# Mutating an antibody against a TrkA C-terminal domain protein

The target, a TrkA C-terminal domain protein from Peptoniphilus: MYEHNVEENGKLKDKLIKDISFPVNLMIVEIDRGTEKIVPKGDTKLMSGDKLLVIAPKGDFYKVVEYFKD

The starting antibody Fv: VH: EVKLQESGPSLVKPSQTLSLTCSVTGDSDDYGLWSWIRQFPGNRLEYMGFVLSSGKAYYNPSLKSRISITRDTSKNQYYLDLNSVTTEDTAVYYCANILDFYWGQGTTVTVSS VL: DIELTQSPATLSVTPGNSVSISCRASQSLEGSNGNRFLFWYQQKSHESPRLLIKYLNELESGIPSRFSGSGSGTDFTLSINSVETEDLAVYFCQQFVDNILTFGGGTKLEIK

The predicted pose of the binder on its target:
């Protein structure tokens, strides 16, 4: 399991989840938006400060880390 | 190899709480989406929710007010509590890891007066 | 919630012939990874479901190559090429988009 913080200048800011082409079979399980926790949908927009809880097949975990690094 | 085994009562009265245990054996105690899935008479399958190894749980919204899924990592077990059951909760209940695709054998629960 | 509708409900086939089972989603499964969270299960009488196809079109280890999955958007297909008598079962599609698992209603495959 991997936690990622959406950064103000990050590649995920202001994108709808359905519009992101992830390189592996990953799923965003929850978004913690500070005041609320959101069960994400394809039309959910990612915002700066969002904490993403990400899950993927065990063998793909380093690819998840690399994808979110930039 | 990972094995999942359901246990609990086979008969529960309406308005009571249904409590089931999933025992996980083998080399498994870490990664997955540890879930409960039920199958009604007539074959319809319904996902109920899952719990992570961290103890965080996520539920089908249709059950959210009645369901609790919890985990005891020291016993390698996780649990289903379904409150305020009715005859419509009669089903075969499966525990399953839906990320690695392990399913238990299922346990039949009848809700009847 | 995304509903999955399977058709036909029942299918009767002579061994050696091929069949296709349809799964239609009530809305597009083009979530974060497109259609990759679409799965197919086989359930024989008195058994738990068994995974056949994972991630849309990946054959599970130990499953015969006569099984295959395809589709996109709202329309998905399980194909069984040259059906064998051991394929008598109910087949389910399942999706896991938007953190909600839903299952199709099942297709019963009968052998003539």
């Amino acid at each position: 399991m991997y936690e990622h913080n959406v950064e103000e200048n990050g590649k995920l800011k202001d994108k709808l989840i359905k519009d992101i082409s992830f390189p592996v079979n990953l799923m965003i399980v929850e978004i913690d938006r500070g005041t609320e926790k959101i069960v994400p949908k394809g039309d959910t927009k990612l915002m700066s400060g969002d904490k993403l809880l990400v899950i993927a097949p065990k063998g793909d975990f380093y690819k998840v880390v690399e994808y979110f690094k930039d | 190899e990972v094995k999942l085994q359901e246990s609990g009562p086979s008969l529960v009265k309406p308005s009571q709480t249904l409590s089931l245990t999933c025992s996980v054996t083998g080399d498994s105690d870490d990664y997955g989406l540890w879930s409960w899935i039920r199958q009604f008479p007539g074959n319809r399958l319904e996902y109920m929710g899952f719990v992570l190894s961290s103890g965080k749980a996520y539920y089908n919204p249709s059950l959210k007010s009645r369901i609790s899924i919890t985990r005891d990592t020291s016993k390698n077990q996780y649990y289903l509590d379904l409150n305020s059951v009715t005859t419509e909760d009669t089903a075969v209940y499966y525990c399953a890891n839906i990320l690695d695709f392990y399913w238990g054998q299922g346990t039949t629960v009848t809700v009847s007066s | 919630d995304i509903e999955l509708t399977q058709s036909p409900a029942t299918l009767s086939v002579t061994p050696g012939n091929s069949v296709s089972i349809s799964c239609r989603a009530s809305q597009s499964l083009e979530g974060s990874n497109g259609n990759r969270f679409l799965f197919w299960y086989q359930q024989k009488s008195h058994e738990s479901p068994r995974l056949l196809i994972k991630y849309l079109n990946e054959l599970e280890s130990g499953i015969p190559s006569r099984f295959s999955g395809s589709g996109s958007g709202t329309d998905f297909t399980l194909s069984i090429n040259s059906v064998e008598t051991e394929d008598l079962a109910v087949y389910f599609c399942q999706q896991f988009v938007d953190n909600i698992l839903t299952f199709g209603g099942g297709t019963k495959l009968e052998i003539k």

The site spans target strands (M27, V29, E30, L53, I55), loops (including M1, F22, V24 to L26, K37 and V39 to G42) and helices (I17, K18, K58). Antibody residues carry H: for heavy chain or L: for light, numbered sequentially along each chain; target residues have no prefix.

Every structure and binding effect here is a model's prediction, not an experimental finding. Each design is compared with the parent sequence, meaning the best so far.

## L to D at position H:99

H:L99, in CDR-H3, rests against I55 and A56. Suppose someone swapped in D. Would that be an upgrade for binding?

Prediction: No, a large downgrade. No reliable placement of the antibody emerges. Burying a charge against this nonpolar patch is probably costly.

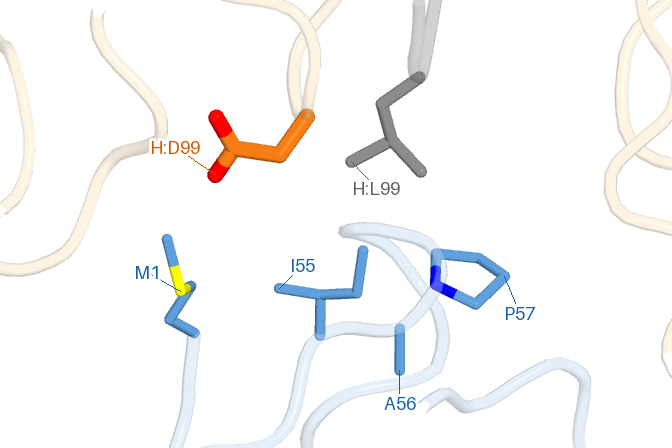
L to D at position H:99 near M1, I55, A56 and P57, with the old side chain gray, the new orange and target residues blue. These views use one predicted model apiece and draw its polar contacts as dashes; a bond that most other predictions lack is treated as absent in the text.

## D to E at positions H:100 and L:98

H:D100 has no consistent contact, while L:D98 leans on K41 and hydrogen-bonds to the G42 backbone. Give me a call on lengthening both to E: keep, cut, or indifferent?

Prediction: Keep; binding improves, and this becomes the parent sequence. H:E100 hydrogen-bonds to the K58 backbone, while L:E98 retains K41 but loses the G42 bond. Extra reach may help, though neither mutation can be credited alone.

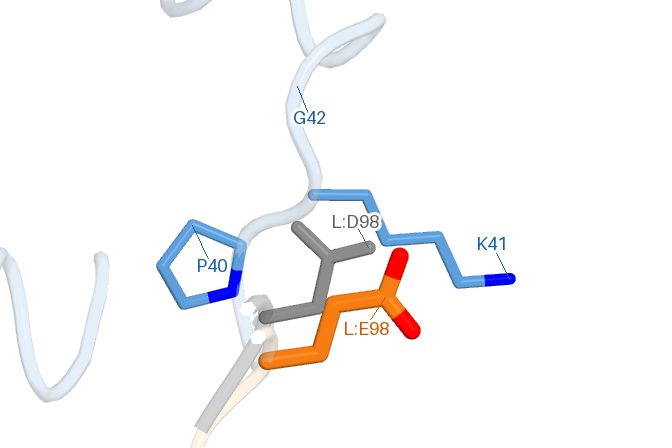
D to E at position L:98, with P40, K41 and G42.

## K to S at position H:56, S to A at position L:32

H:K56 forms a salt bridge with E30 but sits near the like-charged K37. L:S32 hydrogen-bonds to the backbones of K18 and I20. Does changing them to S and A, respectively, compromise recognition of the target?

Prediction: No, recognition improves, and both mutations enter the parent sequence. H:S56 only grazes E30 and K37, and L:A32 settles against I17. Relieved repulsion and a new nonpolar contact may together outweigh the lost bonds.

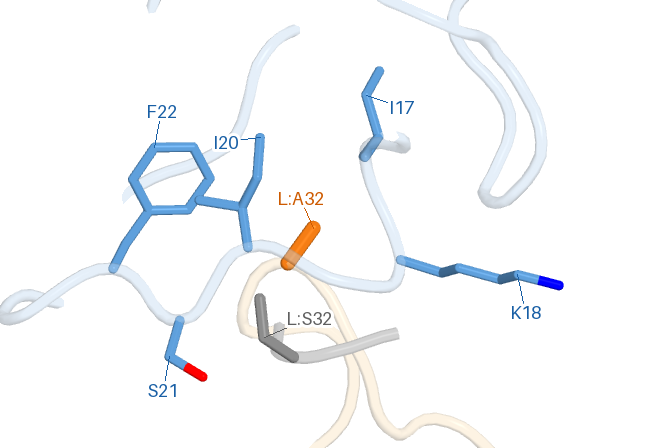
S to A at position L:32, with I17, K18, I20, S21 and F22.

## Y to W at position H:58

H:Y58, in CDR-H2, hydrogen-bonds to E30 and lies against V39. Is the W variant a weaker or stronger partner for the target?

Prediction: Much weaker, it appears, so the parent sequence stands. H:W58 keeps V39 but loses the E30 bond, and the antibody shifts, breaking light-chain bonds to N25. The larger ring, lacking a hydroxyl, probably fits poorly.

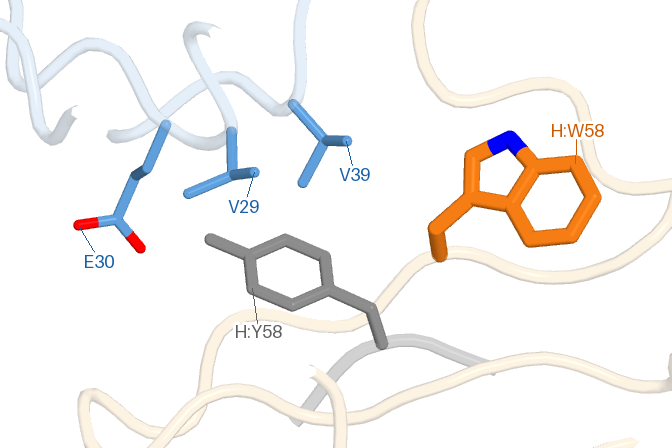
Y to W at position H:58, with V29, E30 and V39.

## G to S at position L:31, R to D at position L:36

In CDR-L1, L:G31 brushes K18 and L:R36 hydrogen-bonds to N25. Suppose someone swapped in S and D, respectively. Would that be an upgrade?

Prediction: No, a downgrade. L:S31 skims K18 and G42, while L:D36 holds no lasting contact. Losing the N25 bond is a plausible cause, though either mutation could contribute.

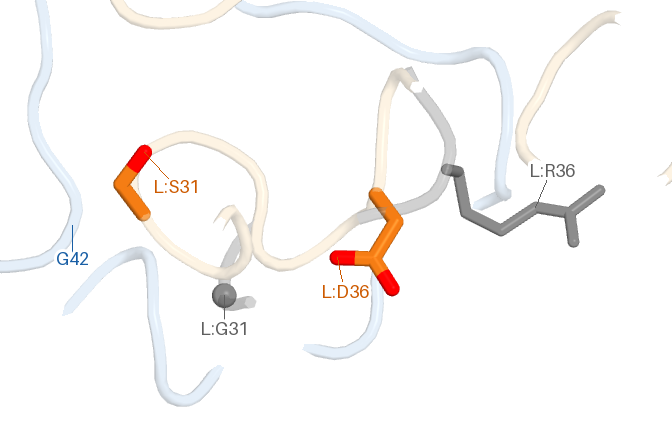
G to S at position L:31 and R to D at position L:36, with G42, the old antibody overlaid on the new pose.

## E to D at position H:100, N to L at position L:99

H:E100 lies along K58. L:N99, in CDR-L3, contacts V29 and V39 and hydrogen-bonds to the V29 backbone. Your call on H:D100 with L:L99: keep, cut, or indifferent?

Prediction: Cut; binding worsens sharply. H:D100 hardly reaches K58. L:L99 meets M27 and V29, but its side chain cannot hydrogen-bond. Both losses may matter: even beside nonpolar side chains, the target backbone can need a polar partner.

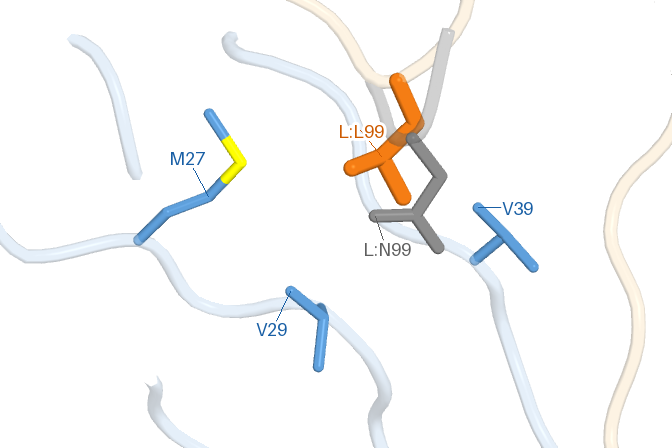
N to L at position L:99, with M27, V29 and V39.

## L to N at position H:33, N to I at position L:33

H:L33 rests on I55. L:N33 touches F22 and hydrogen-bonds to the backbones of V24 and L26. Does H:N33 with L:I33 compromise recognition?

Prediction: Yes, severely. H:N33 scarcely meets I55, and L:I33 contacts F22 and L26 without the backbone bonds. H:Y31 also loses its hold on A56 and K58. Each mutation seems to put the opposite polarity where it is unwelcome.

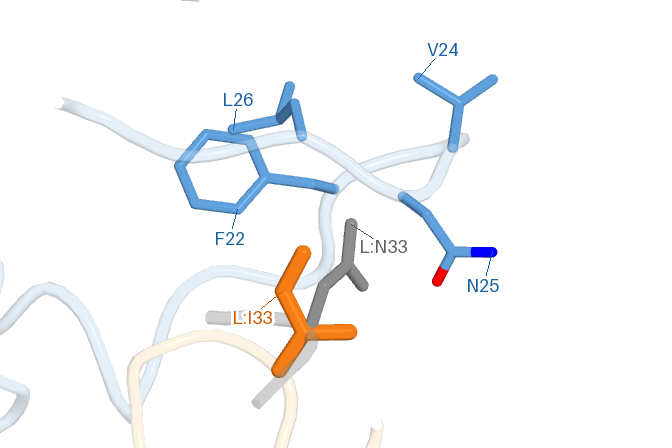
N to I at position L:33, with F22, V24, N25 and L26.

## G to P at position L:31, N to T at position L:33

L:G31 grazes K18, and L:N33 engages F22 and the V24 and L26 backbones. Is the variant with P and T, respectively, a weaker or stronger partner?

Prediction: Weaker, it appears. L:P31 brushes I17, K18 and G42, while L:T33 loses stable contact. Threonine is polar but perhaps too short for those bonds; proline may also constrain the loop.

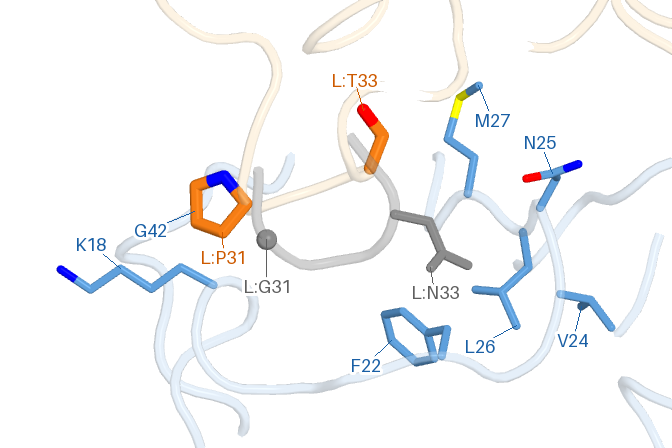
G to P at position L:31 and N to T at position L:33, with K18, F22, V24 to M27 and G42.

## Y to I at position H:31, E to Y at position H:100

H:Y31 nestles among M1, K58 and F61 and hydrogen-bonds to the A56 backbone. H:E100 also touches K58. Suppose someone swapped in I and Y, respectively. An upgrade?

Prediction: No, a downgrade. H:I31 retains only a faint touch on M1, while H:Y100 still meets K58. The lost ring and hydroxyl at H:31 may be responsible, as may the lost negative charge beside K58.

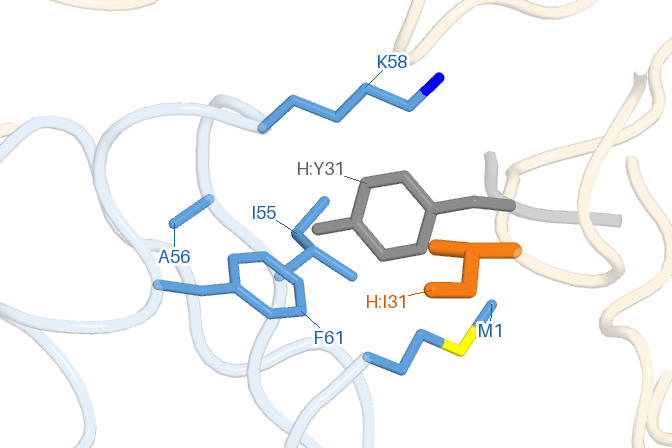
Y to I at position H:31, with M1, I55, A56, K58 and F61.

## G to L at position H:32, N to Y at position L:33

H:G32 skims M1, and L:N33 sits by F22, bonded to the V24 and L26 backbones. Give me a call on H:L32 with L:Y33: keep, cut, or indifferent?

Prediction: Cut; binding worsens. H:L32 gains M1, and L:Y33 turns to M27 and the I28 backbone, but H:Y31 lets go of A56 and K58. The added bulk seems to displace better contacts than it creates.

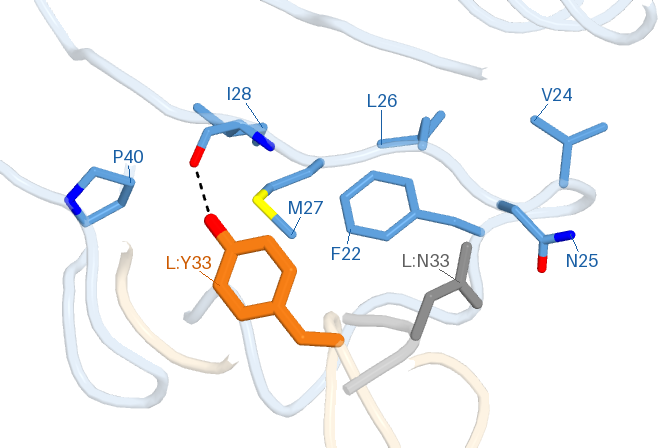
N to Y at position L:33, with F22, V24 to I28 and P40.

## S to Y at position H:56

H:S56 makes only glancing contact with E30 and K37. Does Y here compromise recognition?

Prediction: Yes, severely. H:Y56 presses on E30 and hydrogen-bonds to the V29 backbone, but the bonds from H:Y58 to E30 and from L:E58 to N25 disappear. A large residue here probably crowds its neighbor away from E30.

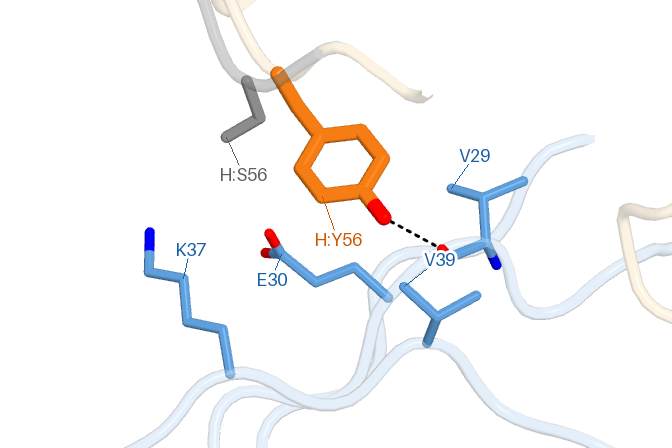
S to Y at position H:56, with V29, E30, K37 and V39.

## R to K at position L:36

L:R36 hydrogen-bonds to N25. Is the K variant, with the same charge, a weaker or stronger partner?

Prediction: Weaker, it appears. L:K36 only brushes N25. Since aspartate also loses this bond, arginine's reach and hydrogen-bonding geometry likely matter more than charge alone.

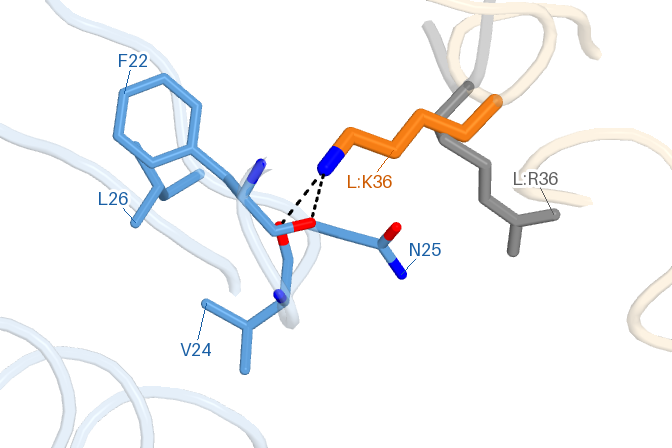
R to K at position L:36, with F22, V24, N25 and L26.

## Y to D at position H:58, Y to N at position L:55

H:Y58 engages E30 and V39, while L:Y55, in CDR-L2, lies against N25 and P57. Suppose someone swapped in D and N, respectively. Would that be an upgrade?

Prediction: No, a large downgrade. H:D58 keeps V39 and forms a salt bridge with K41, and L:N55 hydrogen-bonds to N25. Yet the antibody moves, and L:R36 and L:E58 both release N25. The tyrosines may help set the orientation.

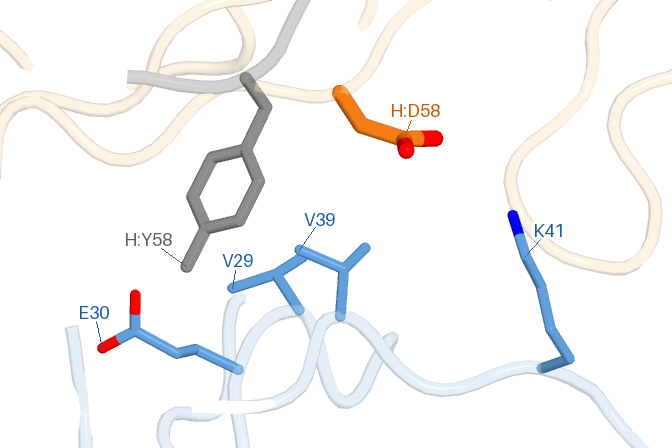
Y to D at position H:58, with V29, E30, V39 and K41.

## E to H at position L:58

L:E58, in CDR-L2, hydrogen-bonds to N25. Your call on H here: keep, cut, or indifferent?

Prediction: Cut; binding worsens. L:H58 finds no persistent contact, and gains elsewhere do not compensate. The amide of N25 probably suits a carboxylate partner on this side.

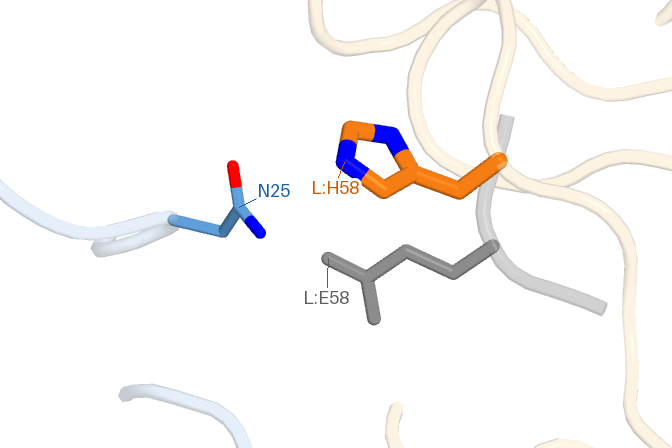
E to H at position L:58, with N25.

## Y to G at position L:55

L:Y55 spans N25 and P57. Does stripping it to G compromise recognition?

Prediction: Yes, severely. L:G55 is left with a trace of contact to N25, and the L:E58 bond to N25 goes too. This lone mutation suggests that the ring both covers target surface and supports the neighboring bond.

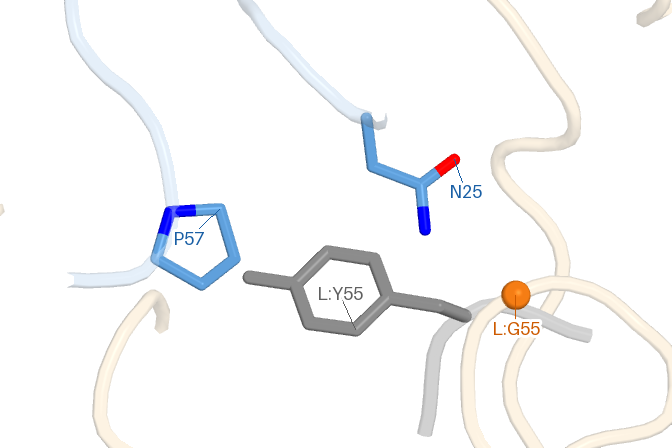
Y to G at position L:55, with N25 and P57.

## D to G at position H:29, Y to L at position L:55

H:D29 forms a salt bridge with K58, and L:Y55 covers N25 and P57. Is the variant with G and L, respectively, a weaker or stronger partner?

Prediction: Much weaker, it appears. H:G29 loses the bridge, L:L55 keeps N25 but not P57, and the antibody repositions. Leucine may be a poor substitute for the ring, though the lost bridge clouds that reading.

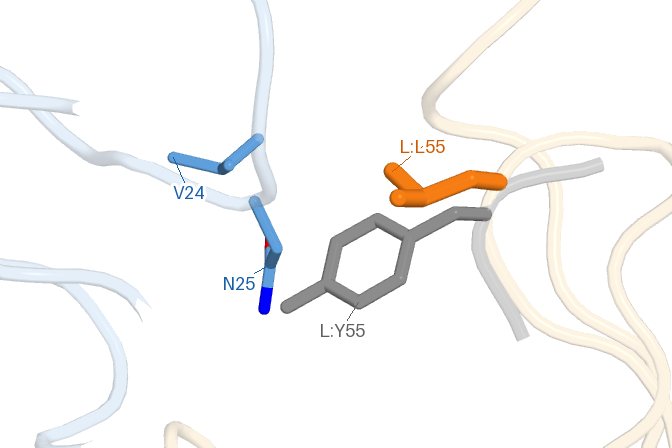
Y to L at position L:55, with V24 and N25, the old antibody overlaid on the new pose.

## S to T at position H:54

H:S54, in CDR-H2, has no regular target contact. Suppose someone swapped in T. Would that be an upgrade?

Prediction: Yes, an upgrade, and it joins the parent sequence. H:T54 just grazes L53, too little contact to explain the gain.

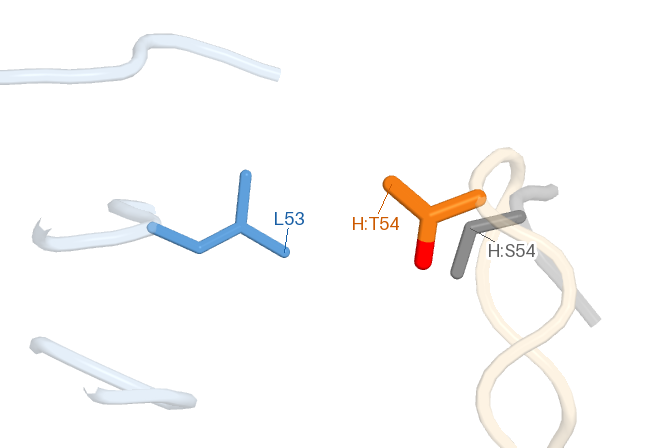
S to T at position H:54, with L53.

## What this target wants from a binder

The best design overall: VH: EVKLQESGPSLVKPSQTLSLTCSVTGDSDDYGLWSWIRQFPGNRLEYMGFVLSTGSAYYNPSLKSRISITRDTSKNQYYLDLNSVTTEDTAVYYCANILEFYWGQGTTVTVSS VL: DIELTQSPATLSVTPGNSVSISCRASQSLEGANGNRFLFWYQQKSHESPRLLIKYLNELESGIPSRFSGSGSGTDFTLSINSVETEDLAVYFCQQFVENILTFGGGTKLEIK

It carries S to T at position H:54, K to S at H:56, D to E at H:100 and L:98, and S to A at L:32. It is predicted to bind far better than the start, with moderate confidence in the modelled interface.

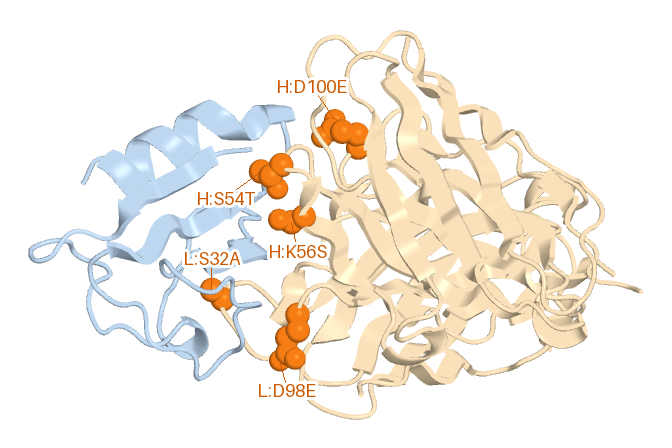
The final complex, target pale blue and antibody pale orange, with side chains that differ from the start as orange spheres.

The predictions favor surrounding N25 with L:R36 and L:E58 as hydrogen-bond partners and L:Y55 as a ring reaching P57. They favor nonpolar contact with I55, through H:L99 and probably H:L33. Near E30, they favor H:Y58 beside a small, neutral H:S56, which hydrogen-bonds to E30 and K37 in the final model.

Less certain, because they rest on paired mutations, are the preferences for acidic H:D29 and H:E100 around K58, aromatic H:Y31 between M1 and K58, and asparagines at L:33 and L:99 to bond with the target backbone. L:F37 and L:F96 cover M27 but remain untested.

The predictions argue against charge at H:99, bulk at H:56, replacing the interface tyrosines, and giving up bonds to N25. A new contact seldom pays here when it displaces established ones.